# A nanobody against a bacterial HTH cro/C1-type domain-containing protein

The target sequence: MKTTFGEYIRLLRNKNELTLTQLAAKLDLDSANLSKIENGKRDFDEKRLPKLAKIFKLNLTELRNEYVTDQIGKHIYETNCTKQLLQVAEEKAEYRRKLNKTLQA

The starting nanobody: QVKLEESGGGLVQAGRSLRLSCAASEHFASIILIGWFRQAPGKERESVAVIDFSRDSTSYADSVKGRFTISRDNAKKTLYLQMNSLKPEDTAVYYCAASPFPNSPFSSWGQGTQVTVSS

Folding the sequences together gives this model.
Amino acid sequence: MKTTFGEYIRLLRNKNELTLTQLAAKLDLDSANLSKIENGKRDFDEKRLPKLAKIFKLNLTELRNEYVTDQIGKHIYETNCTKQLLQVAEEKAEYRRKLNKTLQA
Amino acid sequence: QVKLEESGGGLVQAGRSLRLSCAASEHFASIILIGWFRQAPGKERESVAVIDFSRDSTSYADSVKGRFTISRDNAKKTLYLQMNSLKPEDTAVYYCAASPFPNSPFSSWGQGTQVTVSS
């Protein structure tokens, strides 16, 4: 079974024995906002990832990957993106990498 | 990054028991997946027993069900593998592994401890 990013935050909070109020305070959020994020009713703000990583002593790059893959998965679901369209999207991404490499040269 | 250190391996006669320990570092509370893996010579590393906190579940390889038990002591930050009714086929290097992420490969690995089961 897969876990959403909000569910992951809730799991970390519970394992570290933090209340909604306690974690919300550490993230500079109110508890109602954090509750919505954990339940998947509101997106977590990417700008707060460094703070989240510090609180739970996580590698930021790995945490960002977890966040980004959840966001991509949500978009694939919301758009009913087919496997064939994903292949085209990856080809477009590779073209952008080549453009960036040419511009740096 | 969690550091993992296995102990308890050794040479044991078939039919006997052995208990492996895995001591974890200060990041234990952030672990979401933790388990035991093994690799016999010339074979791929395989999962033996895994605790998945995101699903509140424990899984075992078919070859060890009923004989091996995974457990943990949160106060000591230690994972255990109780291995009963050992067989020569259980001979392998046993690894403790963990991940702080539910959807990623295991990212932290111990150095391994040798278990040799003689007939």

The site on the target spans its N-terminus (M1 to T3), helical residues from E7 to N16, a stretch from I55 to N59, and helical residues from E62 to T69. The nanobody meets it with all three CDR loops. Numbering runs sequentially along each chain rather than following an antibody scheme.

All structures and effects here are computed predictions, judged at the interface, and none is measured. Each candidate carries one or more nanobody substitutions and is compared with the reference, the best design up to that point.

## CDR1 and the base of CDR3

Q: F28, in CDR1, has no steady contact with the target. What does F28W do?

A: The calculation rates it about the same, so the reference stands. W28 only grazes target K15, and the larger ring seems to find little to lean on.

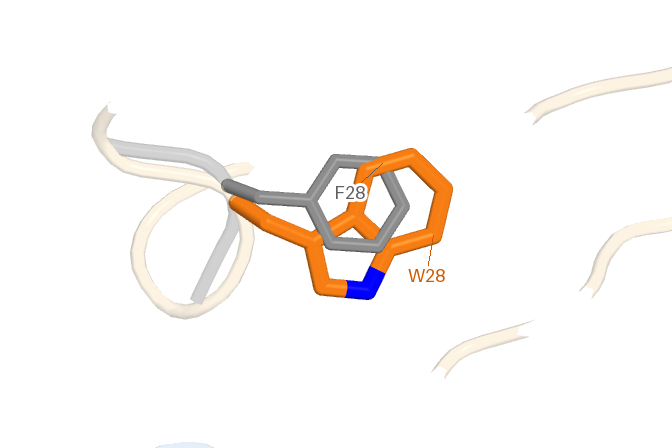
F28W, with no target residue near enough to draw; close-ups show the old side chain in gray, the new one in orange and target residues in blue. Here and below, any dashes link polar atoms that lie close in one sampled model; the text counts only contacts that most of the models share.

Q: S99, in CDR3, also lacks a steady contact. How does S99T fare?

A: It is predicted to bind worse. T99 stays clear of the target too, but nanobody P102 loses its contact with target T3. The added methyl group may shift the loop.

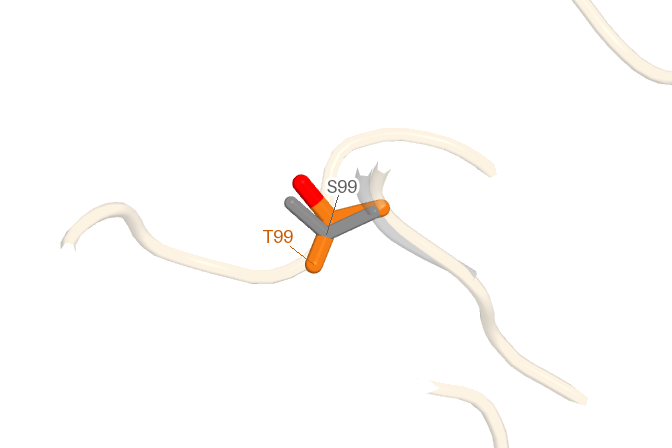
S99T, with no target residue close enough to appear.

Q: A29, in CDR1, brushes target K15 and N16. What happens with A29E?

A: The modelled interface deteriorates. The backbone of E29 hydrogen-bonds to target N16, but its carboxylate forms no salt bridge. Bringing a charge to the interface without a partner may cost more than that bond returns.

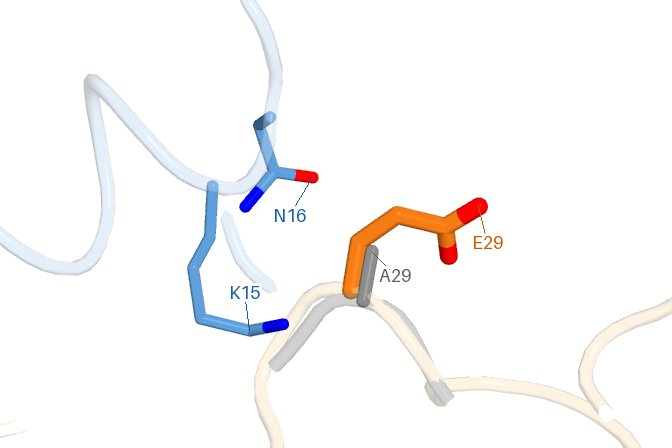
A29E beside target K15 and N16.

## CDR2 and the loops on either side

Q: S54, in CDR2, lightly touches target T3 and L11, while F28 has no steady partner. What comes of F28W + S54K?

A: The pair is predicted to bind better and becomes the reference. K54 lies against target M1, T3 and L11, hydrogen-bonds to the backbone of target K2, and forms a salt bridge with target E7. Lysine suits such a spot, offering a greasy stem and a charged tip.

CDR1 also resettles: the backbones of W28 and I31 bond to target K15, and that of A29 to target N16, while S30 loses its bond to target F56. Since F28W alone changed little, S54K probably drives the gain, though the two may cooperate.

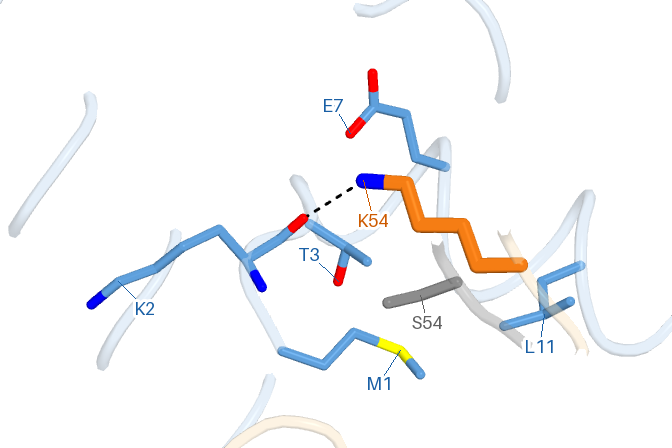
S54K among target M1, K2, T3, E7 and L11.

Q: K54 now engages the target's N-terminus, E7 and L11, and F101 in CDR3 rests against target L58, E62, L63 and E66. How does K54R + F101L compare?

A: It is strongly disfavored by the calculation. R54 keeps target M1 and L11 but loses T3, the hydrogen bond and the salt bridge. L101 no longer reaches target L58 or L63. Both positions give up contacts, so the blame cannot be assigned to either alone.

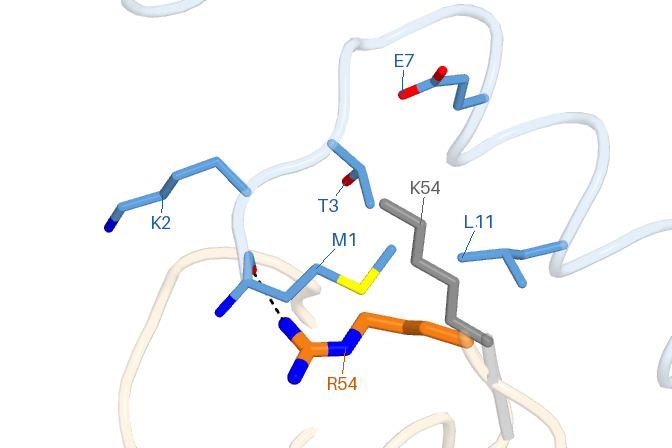
K54R with target M1, K2, T3, E7 and L11.

Q: H27, in CDR1, skims target K57. What is the effect of H27E?

A: It is predicted to diminish binding. Despite the opposite charges, E27 makes no salt bridge and only skims the same lysine. Across the interface, nanobody P102 loses its contacts with target M1, a distant change with no clear explanation.

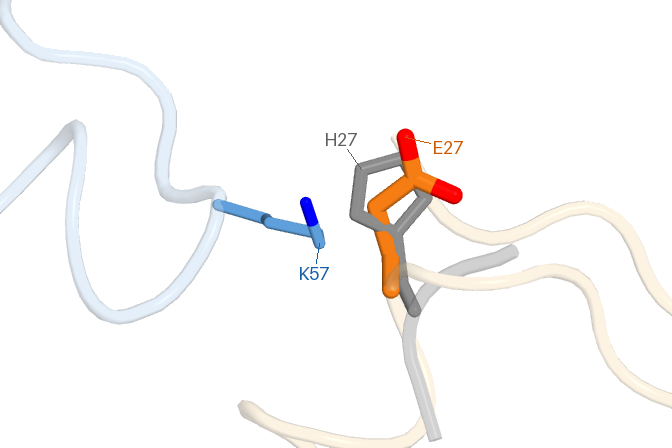
H27E near target K57.

Q: F101 sits against target L58, E62, L63 and E66. What about F101R?

A: This candidate is predicted to bind far worse, and it cannot be placed reliably on the target. Arginine might pair with the glutamates, but the two leucines make this patch partly hydrophobic, and probably a poor home for a charge.

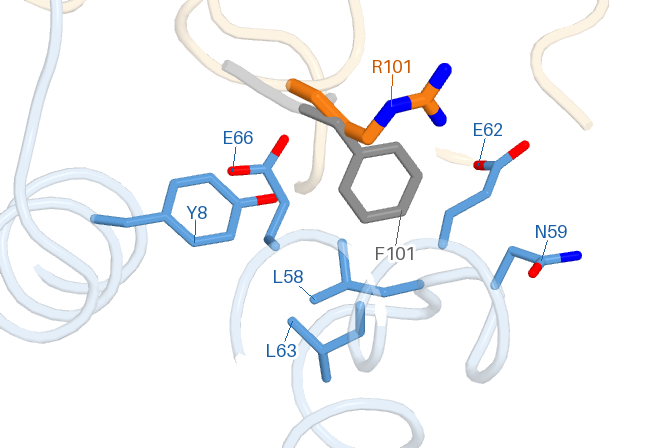
F101R with target Y8, L58, N59, E62, L63 and E66.

Q: E26, in CDR1, grazes target K57, and K54 makes both polar and nonpolar contacts around the target's N-terminus. Where does E26D + K54L lead?

A: The modelled interface deteriorates sharply. D26 has no steady contact. L54 still touches target T3 and L11 but loses M1 and cannot make lysine's polar bonds. Nanobody W28 and A29 also lose their backbone hydrogen bonds. Removing the charged tip is a plausible cause, although the two substitutions are not separated.

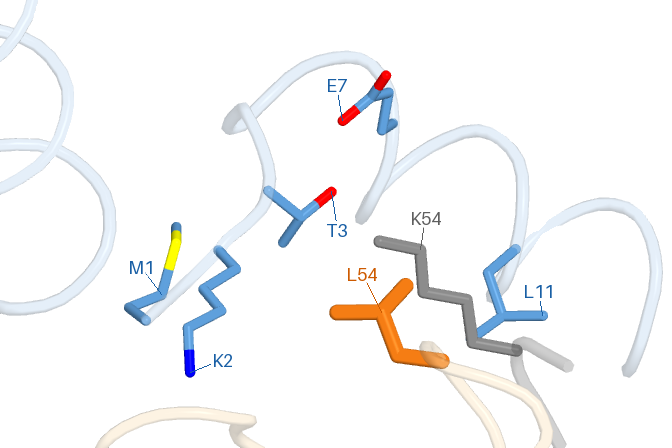
K54L with target M1, K2, T3, E7 and L11.

## CDR3 and its neighbors in CDR1

Q: P100, in CDR3, touches target L58 and hydrogen-bonds through its backbone to target Y8. What does P100F bring?

A: It is favored by the calculation and becomes the reference, joining F28W and S54K. F100 keeps the bond to target Y8 but makes no steady side-chain contact. Meanwhile nanobody F101 gains contact with target Y8, S30 regains its bond to the backbone of target F56, and P102 loses a backbone bond to target M1. The benefit may be indirect, with the loop settling differently once this proline is gone.

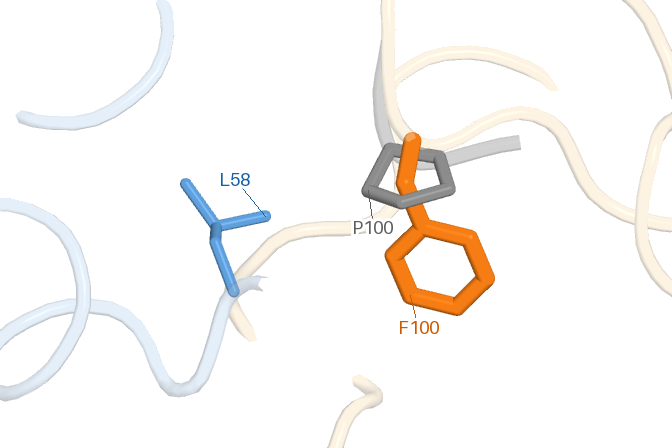
P100F next to target L58.

Q: I32, in CDR1, contacts target M1, Y8 and L11, and F101 contacts target Y8, L58, E62, L63 and E66. How does I32F + F101K turn out?

A: Predicted binding is much worse, with no trustworthy arrangement of the complex. Lysine at 101 may share arginine's difficulty, and a ring at 32 may crowd its neighbors. This pair does not reveal what I32F would do alone.

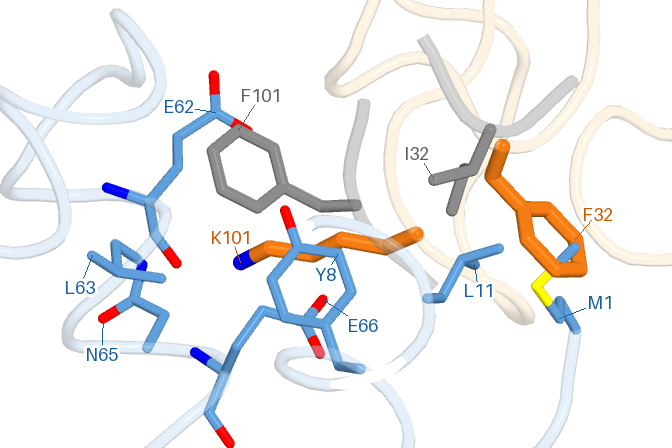
I32F + F101K laid onto the earlier design's pose, with target M1, Y8, L11, E62, L63, N65 and E66.

Q: P102, in CDR3, nestles against target T3, Y8 and E66. What follows from P102R?

A: The calculation heavily disfavors it and settles on no dependable binding mode. A long, flexible, charged side chain is probably a poor substitute for a compact ring that also restrains the backbone.

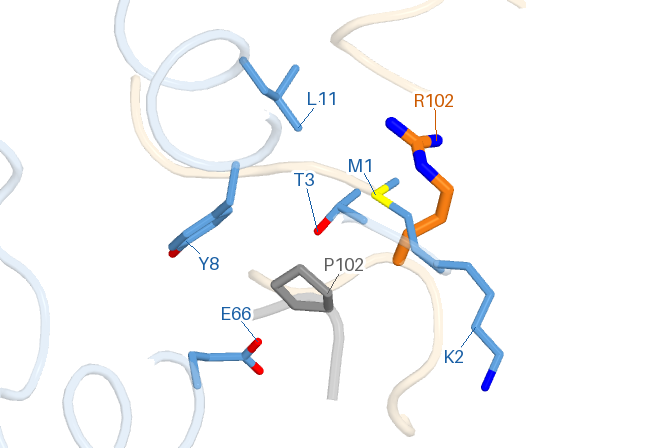
P102R laid onto the earlier design's pose, with target M1, K2, T3, Y8, L11 and E66.

Q: S30, in CDR1, touches target F56 and L58 and hydrogen-bonds to the F56 backbone. N103, in CDR3, lies against target E66 and hydrogen-bonds to it and to target T69. What does S30N + N103S do?

A: The combination is predicted to bind worse. N30 keeps the backbone bond and adds one to target N16, while its packing moves from target F56 to L12. S103 still bonds to target E66, but no longer rests against it or reaches T69. Either the shorter reach at 103 or the added bulk at 30 could be responsible.

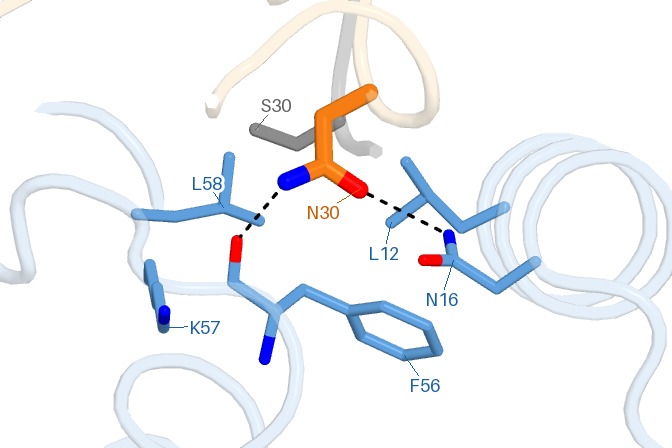
S30N with target L12, N16, F56, K57 and L58.

Q: The ring of F101 spans target Y8, L58, E62, L63 and E66. What is the result of F101T?

A: A large loss of binding is predicted. T101 retains only target E66. Threonine is uncharged, so charge cannot be the whole story at this position. The results with leucine, arginine, lysine and threonine all fit a need for a broad nonpolar ring.

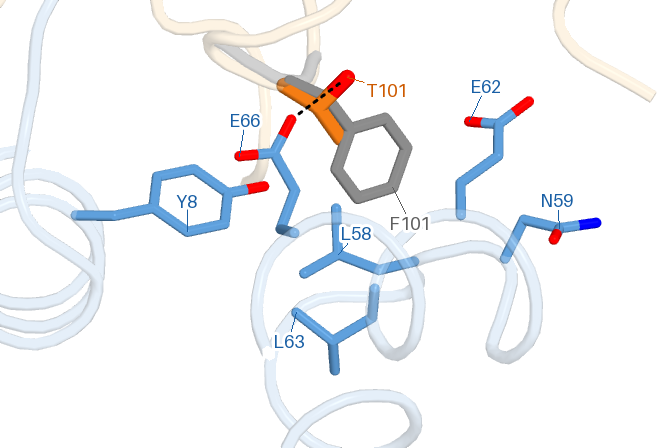
F101T with target Y8, L58, N59, E62, L63 and E66.

## CDR1 along target N16, F56 and K57

Q: A29 meets the target through a backbone hydrogen bond to N16. How does A29M fare?

A: It is predicted to boost binding and is carried forward into the reference. M29 keeps that bond and lays its side chain against target N16, F56 and K57. A flexible, uncharged chain can apparently cover this surface without the cost that glutamate's charge may have imposed.

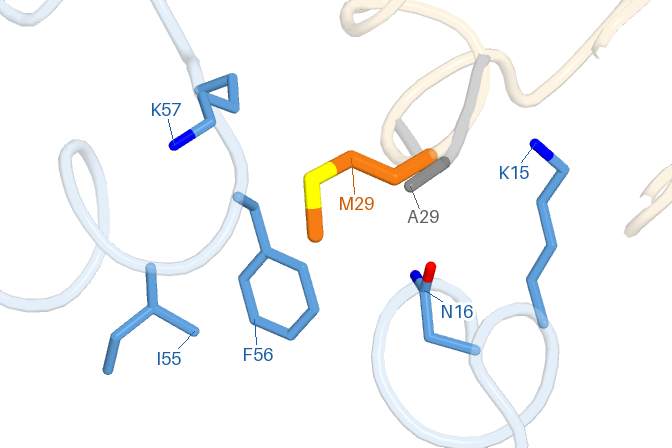
A29M with target K15, N16, I55, F56 and K57.

Q: Next door, S30 bonds to the backbone of target F56 and touches F56 and L58. What happens with S30I?

A: The calculation disfavors it. I30 contacts target L12, F56 and L58 but has no hydroxyl for the hydrogen bond. Nanobody M29 loses target F56 and K57, and H27 loses a bond to the target K57 backbone. Gains elsewhere, including a salt bridge from K54 to target E7, do not compensate. The bulkier residue seems to push its neighbors out of place.

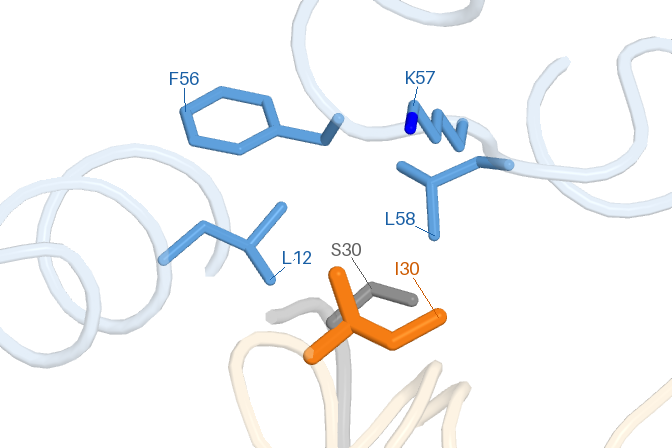
S30I with target L12, F56, K57 and L58.

Q: S30 sits against target F56 and L58, and D52, in CDR2, just brushes target M1. What about S30M + D52S?

A: The modelled interface deteriorates. M30 touches target K57 and L58 but loses F56, and nanobody H27 again loses its hydrogen bond. S52 remains at the fringe of target M1. Its contribution is unknown, but the result fits a preference for a small side chain at 30.

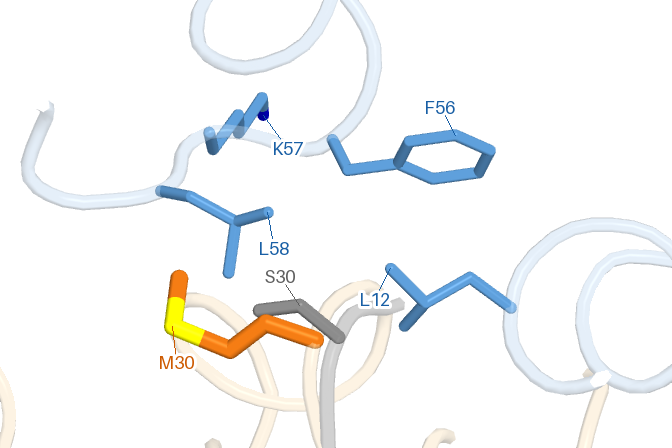
S30M with target L12, F56, K57 and L58.

## CDR3 between target T3, Y8 and E66

Q: P102 lies against target T3, Y8 and E66. How does P102L compare?

A: It is predicted to bind far worse. L102 keeps the same partners and adds a backbone hydrogen bond to target E66, while nanobody I32 loses target M1. These contacts hardly explain so large a drop. As with arginine, the missing feature may be proline's hold on the loop's shape.

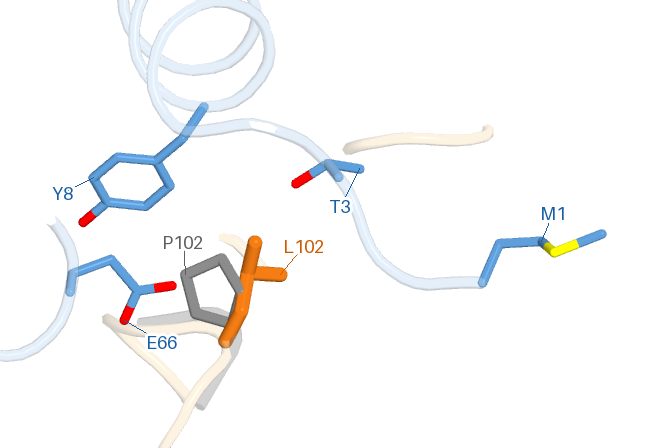
P102L with target M1, T3, Y8 and E66.

## What the target wants

The best design overall carries F28W + A29M + S54K + P100F. It is predicted to bind far better than the starting nanobody, and its interface is modelled with confidence.

Its sequence: QVKLEESGGGLVQAGRSLRLSCAASEHWMSIILIGWFRQAPGKERESVAVIDFKRDSTSYADSVKGRFTISRDNAKKTLYLQMNSLKPEDTAVYYCAASFFPNSPFSSWGQGTQVTVSS

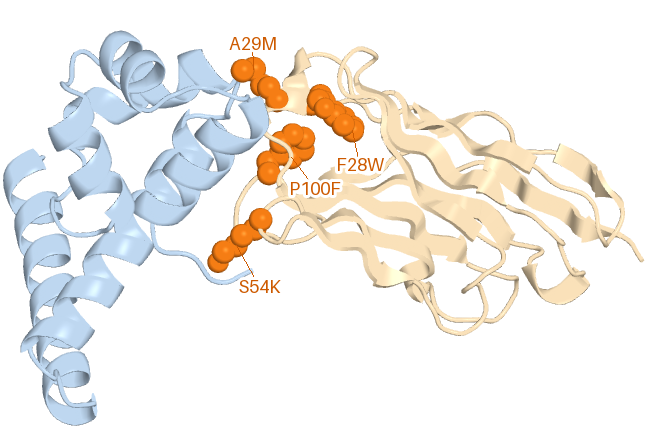
The whole final complex, with the target in pale blue, the nanobody in pale orange, and side chains that differ from the start as orange spheres.

In CDR3, the predictions favor a broad aromatic ring at 101, covering target Y8, L58, L63 and the nearby glutamates, followed by proline at 102. They prefer phenylalanine to proline at 100, probably for an indirect reason. N103 reaches target E66 and T69, though its value is not tested alone.

In CDR2, they favor lysine at 54, lying along target M1, T3 and L11 and bonding to the K2 backbone. Its salt bridge with target E7 comes and goes, and is absent from the final model.

In CDR1, they favor a flexible nonpolar side chain at 29 and a small hydrogen-bonding one at 30, beside target F56. Backbone bonds to target K15 and N16 and the packing of I32 against target M1, Y8 and L11 round out the interface.

The calculations argue against glutamate at 27 or 29, extra bulk at 30 or 99, smaller or charged residues at 101, and replacing the proline at 102. Here, adding a charge simply because an opposite one lies nearby is a poor guide to predicted binding.